# Minibinder variants against a glutaredoxin

The target is glutaredoxin from Gammaproteobacteria.

Target sequence: MLLKILRNGLGYLVILISKFIPIKKQIRSSEEQNCVNNATRTLTLYQFYACPFCLKTRRAFTRLGLHIHTRDATKNPARAELLAGGGQIKVPCLKIENKGVVVWMYESTEIIEYLERHFGESSAPCSELNY

Starting binder sequence: DHETRKEVESIGYELKKEVEKNPSLKTMALAFKTLIEVGIALIEKYKNESDAKKEKIIDLFAIMVKIIDDPDGEWDQ

This is the structural model for those sequences.
């Protein structure tokens, strides 16, 4: 069926066009950036590379200066992990692990808003959130 | 911006209609050509806007591609 080729091709075309749209990165001190890098190591984005909503989310990672692991949910084992943990195959989905509690957050808009609240310019500095 | 979103959605629905009517290499080429033309127009329209506002170009593309082809519902909204 030609529809699978169309879907992937349009997604790759959007990625190509996105290269002409600059990203203004948030700048941090080295100390703050190390804190943020530590805080985000328990985050994992389940995605399809050619999904434009996943591209939107990955662009937000770059803009916010975040290094978040990604997993390819087009195939196992990541696809099975997403279904079992989140309840449905739908991307993007952010897996949030915090002290033994796991949250599976769907919807690119919700994911981006979450990251902006925790790591955006208006959030408290990462170094001030120690326990 | 609201008006731009409606124009992009209209283009998406027209393309979906053409692809469903006659799924062929010709209608696929029309879809890619149209997406390129819309992309050039949007980049030009937003060329003097802030980088944050230019991000709306990606949002508009995501909406249009989803209209054309999301058969399994595996993409978000």
């Amino acid at each position: 069926m030609l529809l699978k080729i169309l879907r992937n091709g349009l997604g790759y075309l959007v990625i190509l066009i996105s290269k002409f749209i600059p990203i203004k990165k948030q700048i941090r001190s080295s100390e703050e950036q190390n804190c943020v890098n530590n805080a985000t190591r328990t985050l994992t984005l389940y995605q399809f590379y050619a999904c434009p909503f996943c591209l939107k989310t990955r662009r937000a990672f770059t803009r916010l200066g975040l290094h978040i692991h990604t997993r390819d949910a087009t195939k196992n084992p990541a696809r099975a992990e997403l279904l079992a943990g989140g309840g449905q195959i739908k991307v993007p989905c952010l897996k949030i692990e915090n002290k033994g509690v796991v949250v599976w957050m769907y919807e690119s808009t919700e994911i981006i808003e979450y990251l902006e609240r925790h790591f955006g310019e208006s959030s408290a500095p990462c170094s001030e959130l120690n326990y | 911006d609201h008006e731009t979103r409606k124009e992009v959605e209209s283009i998406g629905y027209e393309l979906k209609k053409e692809v469903e009517k006659n799924p062929s290499l010709k209608t696929m080429a029309l879809a890619f050509k149209t997406l390129i033309e819309v992309g050039i127009a949007l980049i030009e329209k937003y060329k003097n806007e802030s980088d944050a506002k230019k991000e709306k170009i990606i949002d508009l593309f995501a909406i249009m591609v989803k209209i054309i082809d999301d058969p399994d519902g595996e993409w978000d909204q």

All structures and binding outcomes here are computed, not measured.

## Pro23Trp+Ser24Phe

Binder loop residues Pro23 and Ser24 only graze target Leu2. The predicted effect of making both aromatic: strongly unfavorable for binding.

Phe24 meets target Leu2, but Trp23 finds no stable partner, and binder Val19 and Met28 lose hydrophobic contacts. The added bulk may unseat its neighbors. The starting design remains the running best.

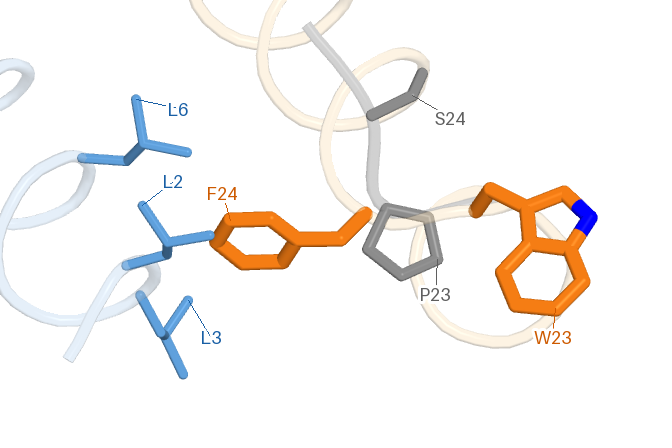
Pro23Trp+Ser24Phe near target Leu2, Leu3 and Leu6, with old side chains gray, new ones orange and target residues blue. Here and below, any dashes link polar atoms that lie close in one sampled model; the text goes by what most predictions agree on, which may be fewer bonds.

## Ile57Arg

Ile57, on binder helix 3, rests against target Ile21. I'd call Ile57Arg a heavy loser for predicted binding.

No reliable bound arrangement emerges, so there are no contacts to interpret. A charge plausibly suits this nonpolar spot poorly.

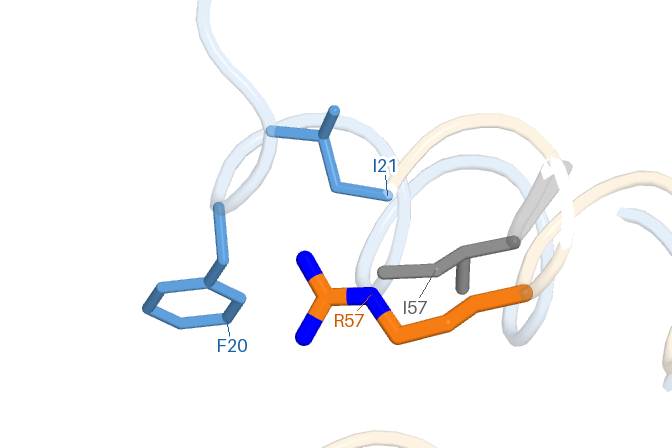
Ile57Arg beside target Phe20 and Ile21.

## Asp69Val

Asp69, on binder helix 3, touches target Arg7 and hydrogen-bonds to its backbone. Our model estimates that Asp69Val boosts binding, and it becomes the running best.

Valine contacts target Leu6 and Arg7, hydrogen-bonding to the latter through its own backbone. Binder Asp76 and Gln77 also gain contacts. A nonpolar side chain probably better matches this leucine-rich stretch.

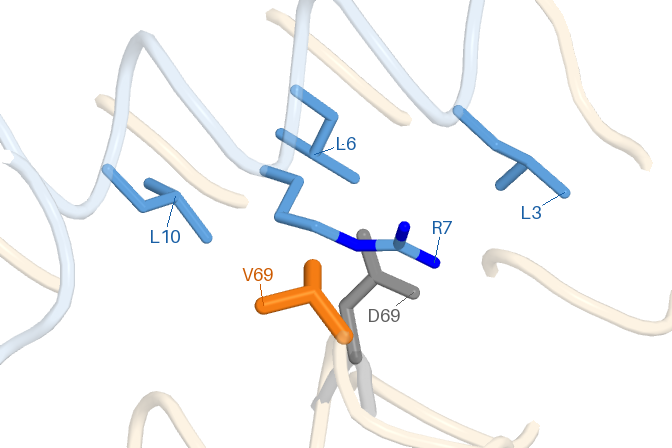
Asp69Val among target Leu3, Leu6, Arg7 and Leu10.

## Ile58Met+Asp76Gly

Binder Ile58, on helix 3, touches target Ser18, Ile21 and Arg59. In the binder's tail, Asp76 contacts target Lys90, Val91 and the similarly charged Glu107. The pair's predicted effect on binding is favorable, and both mutations join the running best.

Met58 trades target Ile21 for Leu55, while Gly76 keeps a backbone hydrogen bond to target Val91 and adds bonding to Ser108. Longer reach or relieved charge repulsion could explain the gain; neither mutation is tested alone.

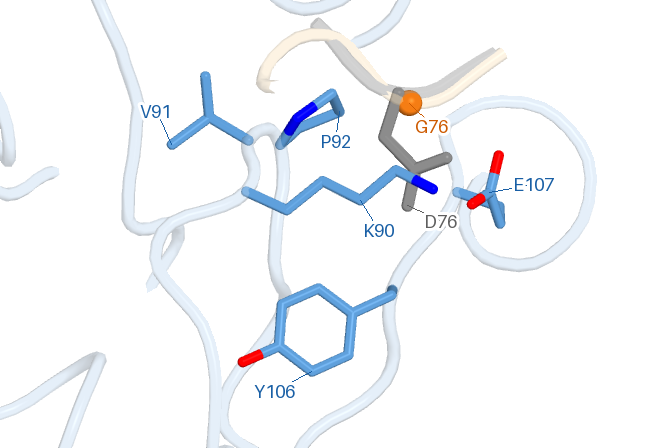
Asp76Gly with target Lys90, Val91 and Glu107.

## Leu35Tyr

Leu35, on binder helix 2, lies against target Leu10 and Leu13. Predicted effect of Leu35Tyr: very unfavorable for binding.

Tyrosine retains only target Leu10, which binder Ile68 no longer reaches. The larger, hydroxyl-tipped ring probably fits badly among these leucines.

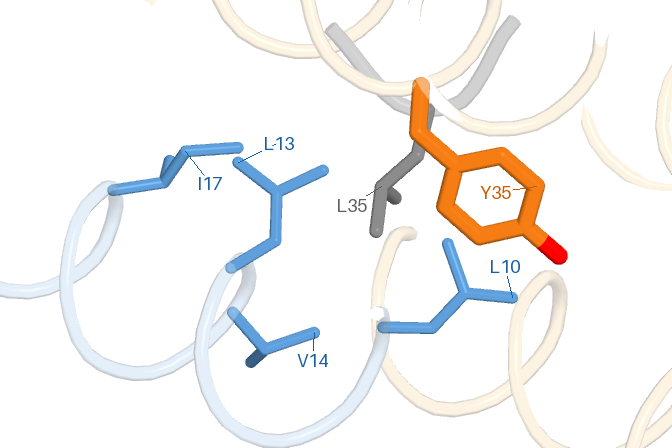
Leu35Tyr facing target Leu10, Leu13, Val14 and Ile17.

## Val65Ala+Gly76Pro

Binder Val65, on helix 3, touches target Leu10 and Pro52, while binder Gly76 hydrogen-bonds to target Val91 and Ser108. I'd call this pair a major loser for predicted binding.

Ala65 merely brushes target Pro52, and Pro76 holds no lasting contact. Alanine may leave a cavity, and proline lacks a backbone NH to donate; either could be responsible.

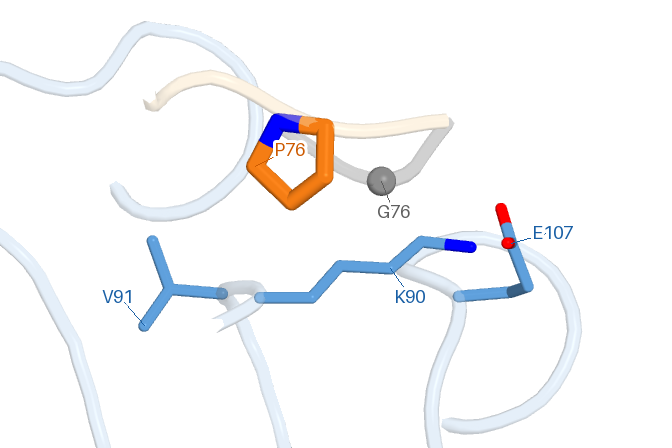
Gly76Pro near target Lys90, Val91 and Glu107.

## Glu55Leu

Glu55, on binder helix 3, forms a salt bridge with target Arg59. Our model estimates that Glu55Leu sharply diminishes binding.

Leucine touches target Ile21 instead, and binder Asp51, Ile57 and Asp59 lose contacts. The new hydrophobic contact apparently cannot replace the charge pair.

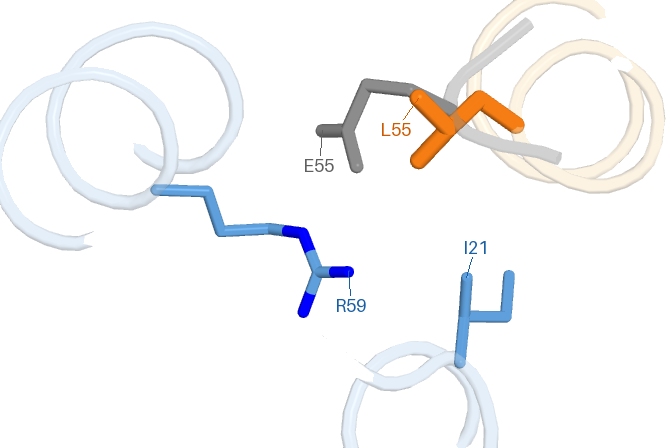
Glu55Leu with target Ile21 and Arg59.

## Ile57Val+Gly76Ala

Binder Ile57 meets target Ile21, and binder Gly76 pairs with the backbone of target Val91 and Ser108. The computed effect of Ile57Val+Gly76Ala on binding is unfavorable.

Both positions keep those partners, and Ala76 adds target Lys90 and Glu107. The contacts do not clearly explain the decline or assign it to either mutation.

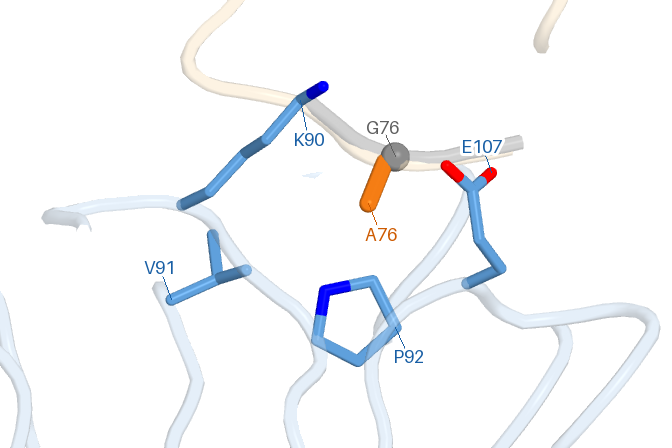
Gly76Ala beside target Lys90, Val91, Pro92 and Glu107.

## Ile43Trp

Ile43, on binder helix 2, skims target Ile17, Phe20 and Ile21. Expected effect of Ile43Trp: unfavorable for binding.

Tryptophan only grazes target Phe20, while binder Asp51 and Pro71 lose contacts. The ring seems to add bulk without finding a pocket.

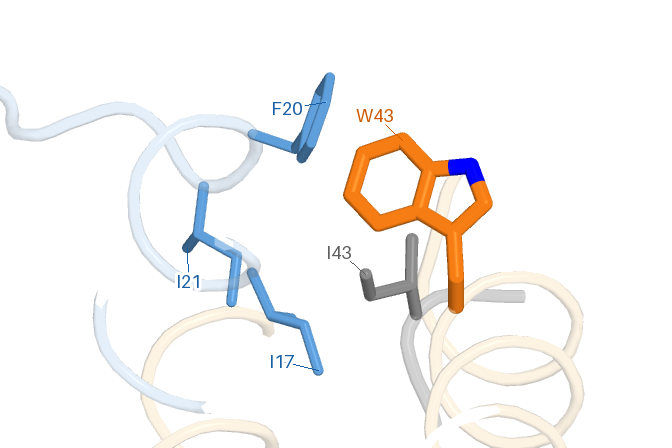
Ile43Trp near target Ile17, Phe20 and Ile21.

## Ile36Val+Ile68Glu

Binder Ile36, on helix 2, touches target Leu13; binder Ile68, on helix 3, touches target Leu10. On the prediction, I'd call this variant a loser by a wide margin.

Val36 keeps its partner, but Glu68 only brushes target Leu3, and contacts shift across the interface. Charge beside a hydrophobic patch is the likelier cause, though the mutations are not separated.

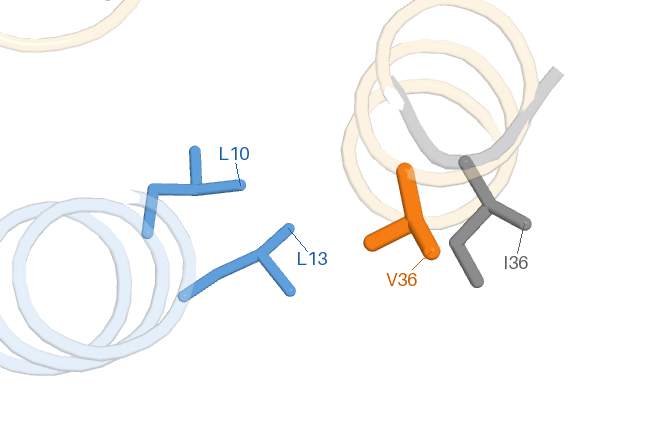
Ile36Val with target Leu10 and Leu13, the old binder superimposed on the new pose.

## Phe32His

Phe32, on binder helix 2, covers target Leu6, Gly9, Leu10 and Leu13. Our model estimates that Phe32His greatly weakens binding.

Histidine touches the same residues, although some contacts elsewhere disappear. Its smaller, more polar ring is probably costlier to bury against leucines.

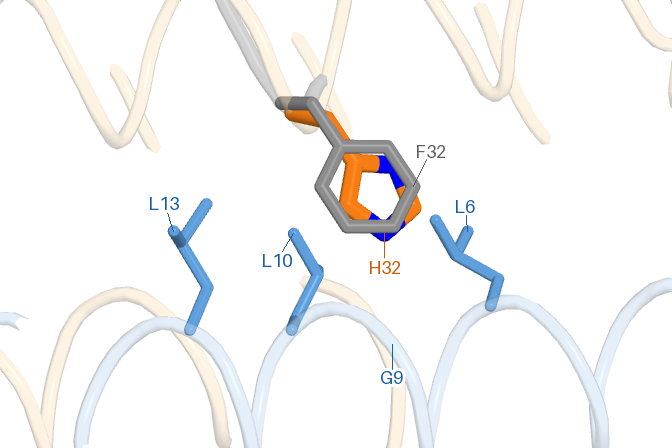
Phe32His against target Leu6, Gly9, Leu10 and Leu13.

## Lys66Leu

Lys66, on binder helix 3, leans on target Phe53. For Lys66Leu, the predicted effect on binding is unfavorable.

Leucine keeps that contact, but binder Trp75 loses target Phe53 and binder Glu74 loses its salt bridge to target Arg7. A branched side chain here may disturb the tail.

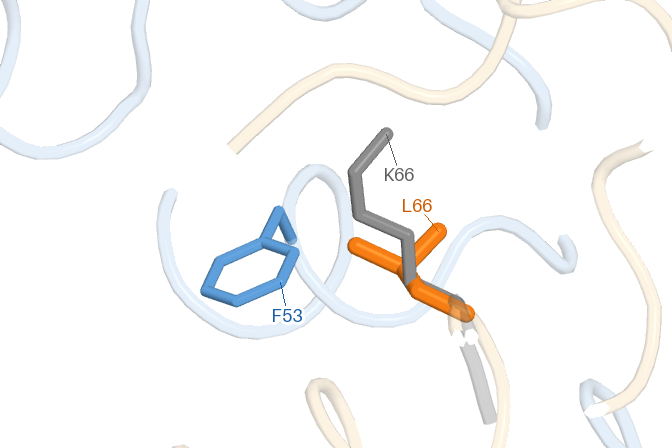
Lys66Leu beside target Phe53.

## Glu74Asp

Glu74, in the binder's tail, forms salt bridges with target Arg7 and Arg79 and a backbone hydrogen bond with target Val91. Predicted effect of Glu74Asp: about neutral for binding, so the running best keeps glutamate.

The shorter aspartate keeps target Arg7 and Val91 but loses Arg79, suggesting that this last bridge contributes little.

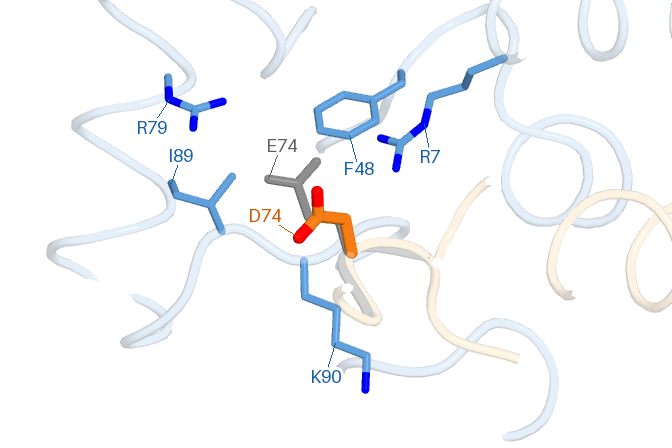
Glu74Asp among target Arg7, Phe48, Arg79, Ile89 and Lys90.

## Val69His+Asp70Trp

Binder Val69 touches target Leu3, Leu6 and Arg7, and the adjacent loop residue Asp70 forms a salt bridge with that arginine. I'd call the pair a big loser for modelled binding.

His69 keeps only the leucines, Trp70 meets target Phe53, and binder Glu74 also loses its bridge to target Arg7. Losing these arginine contacts probably hurts, though each mutation's share is unknown.

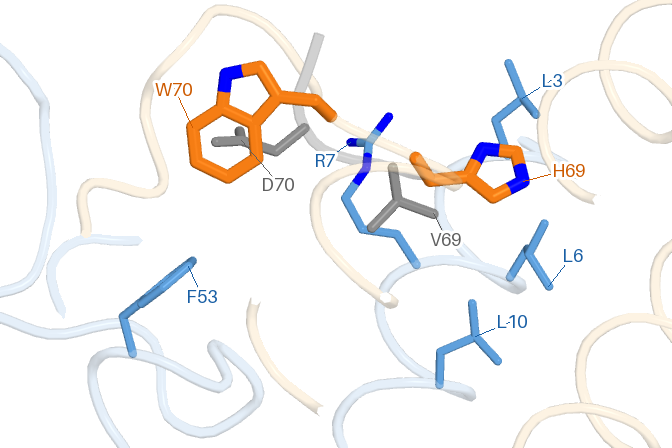
Val69His+Asp70Trp with target Leu3, Leu6, Arg7, Leu10 and Phe53.

## Glu55Gln+Lys66Ile

Binder Glu55 pairs with target Arg59, and binder Lys66 touches target Phe53. Our model estimates that this variant substantially diminishes binding.

Ile66 keeps its partner, but uncharged Gln55 hardly reaches the arginine. The missing salt bridge is a plausible cause, although earlier variants suggest both positions are sensitive.

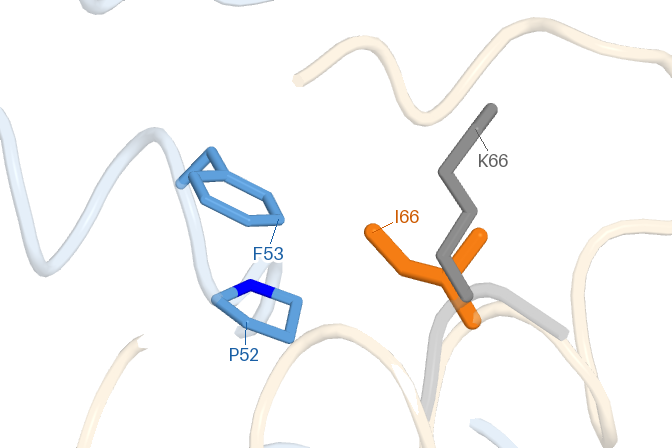
Lys66Ile near target Pro52 and Phe53.

## Glu55Met

Methionine replaces binder Glu55, the salt-bridge partner of target Arg59. Its computed effect on binding is strongly unfavorable.

Met55 only skims target Ile21 and Arg59. Together with the leucine and glutamine variants, this suggests that length and flexibility cannot substitute for negative charge.

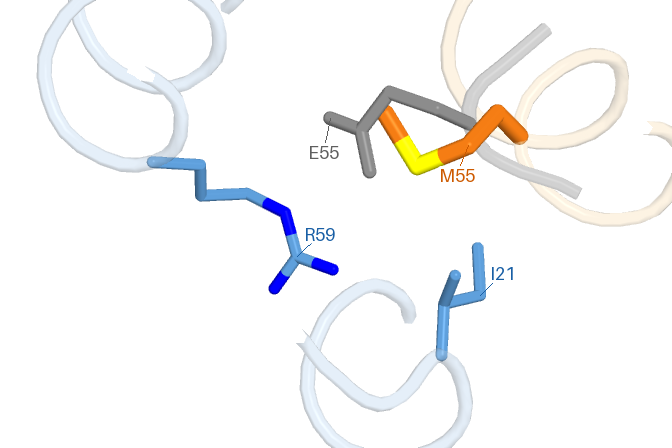
Glu55Met with target Ile21 and Arg59.

## Ser24Arg

Binder loop residue Ser24 makes only glancing contact with target Leu2. Predicted effect of Ser24Arg: highly unfavorable for binding.

Arginine finds no consistent partner, and binder Val19, Met28 and Phe32 lose contacts as others form. The binder seems to shift, for reasons the local contacts do not reveal.

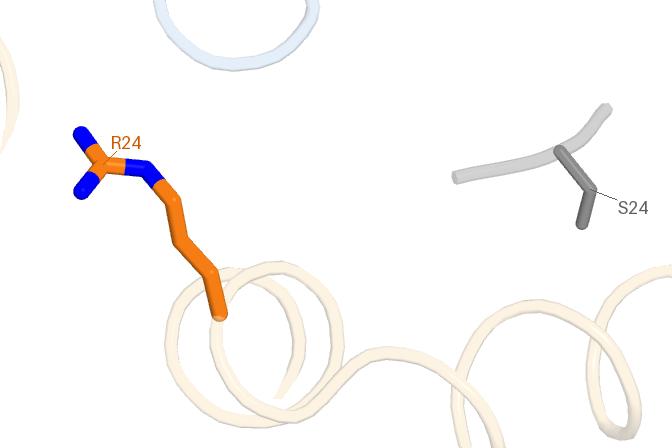
Ser24Arg with the old binder superimposed on the new pose and no target residue near enough to draw.

## Phe61Leu

Phe61, on binder helix 3, contacts target Val14 and Ile17. I'd call Phe61Leu a winner for predicted binding, and it joins the running best.

Leucine keeps only target Ile17, but binder Leu35 now reaches that residue too, and binder Ile43 settles against target Ile21. The smaller side chain may let helix 2 sit closer.

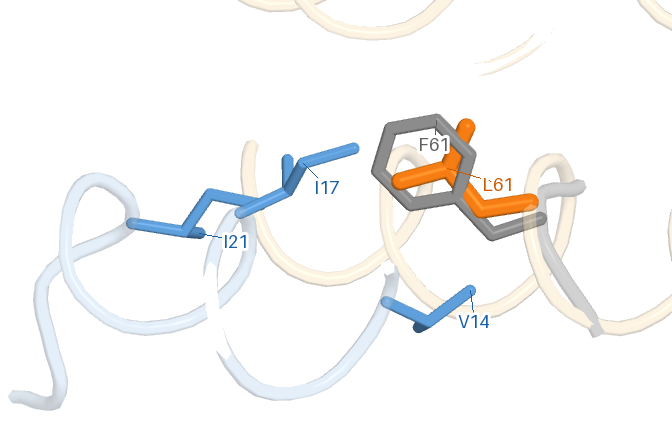
Phe61Leu facing target Val14, Ile17 and Ile21.

## Ile58Met+Phe61Leu+Asp69Val+Asp76Gly

The overall best design carries these four mutations and is predicted to bind far better than the start, with a confidently modelled interface.

Final binder sequence: DHETRKEVESIGYELKKEVEKNPSLKTMALAFKTLIEVGIALIEKYKNESDAKKEKIMDLLAIMVKIIVDPDGEWGQ

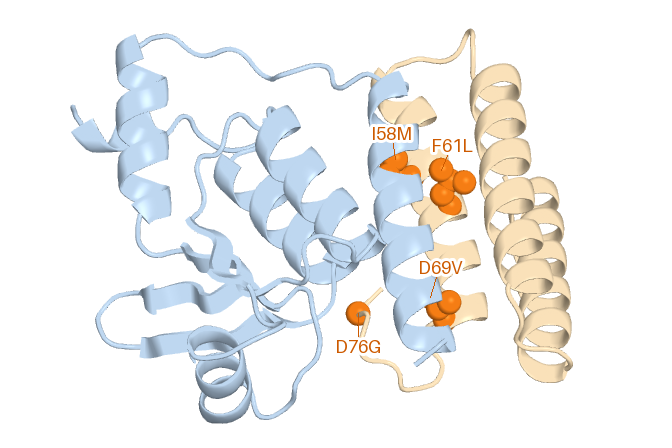
The final complex, target pale blue and binder pale orange, with side chains that differ from the start as orange spheres.

## What this target wants from a binder

The predictions favor a well-fitted nonpolar surface against the target stretch from Leu2 to Ile21. Binder Phe32, Leu35, Ile57, Leu61, Val65, Ile68 and Val69 supply much of it, supported by Val19, Met28, Ile36 and Met58. Fit seems to outweigh size: leucine is preferred to the aromatic alternative at both 35 and 61.

Around that surface, they favor acidic binder residues facing the target's positive charges, most clearly Glu55 against target Arg59, and probably Asp70 and either acid at 74 against target Arg7. In the favored tail, binder Trp75 lies against target Phe48, Cys51, Pro52 and Phe53, while binder Gly76 hydrogen-bonds to the target backbone, though the evidence for glycine comes only from paired mutations.

The predictions argue against neutralizing binder position 55, putting polar or charged groups into the hydrophobic face, replacing Lys66 with a branched hydrophobic residue, and adding bulk at the peripheral positions 24 and 43.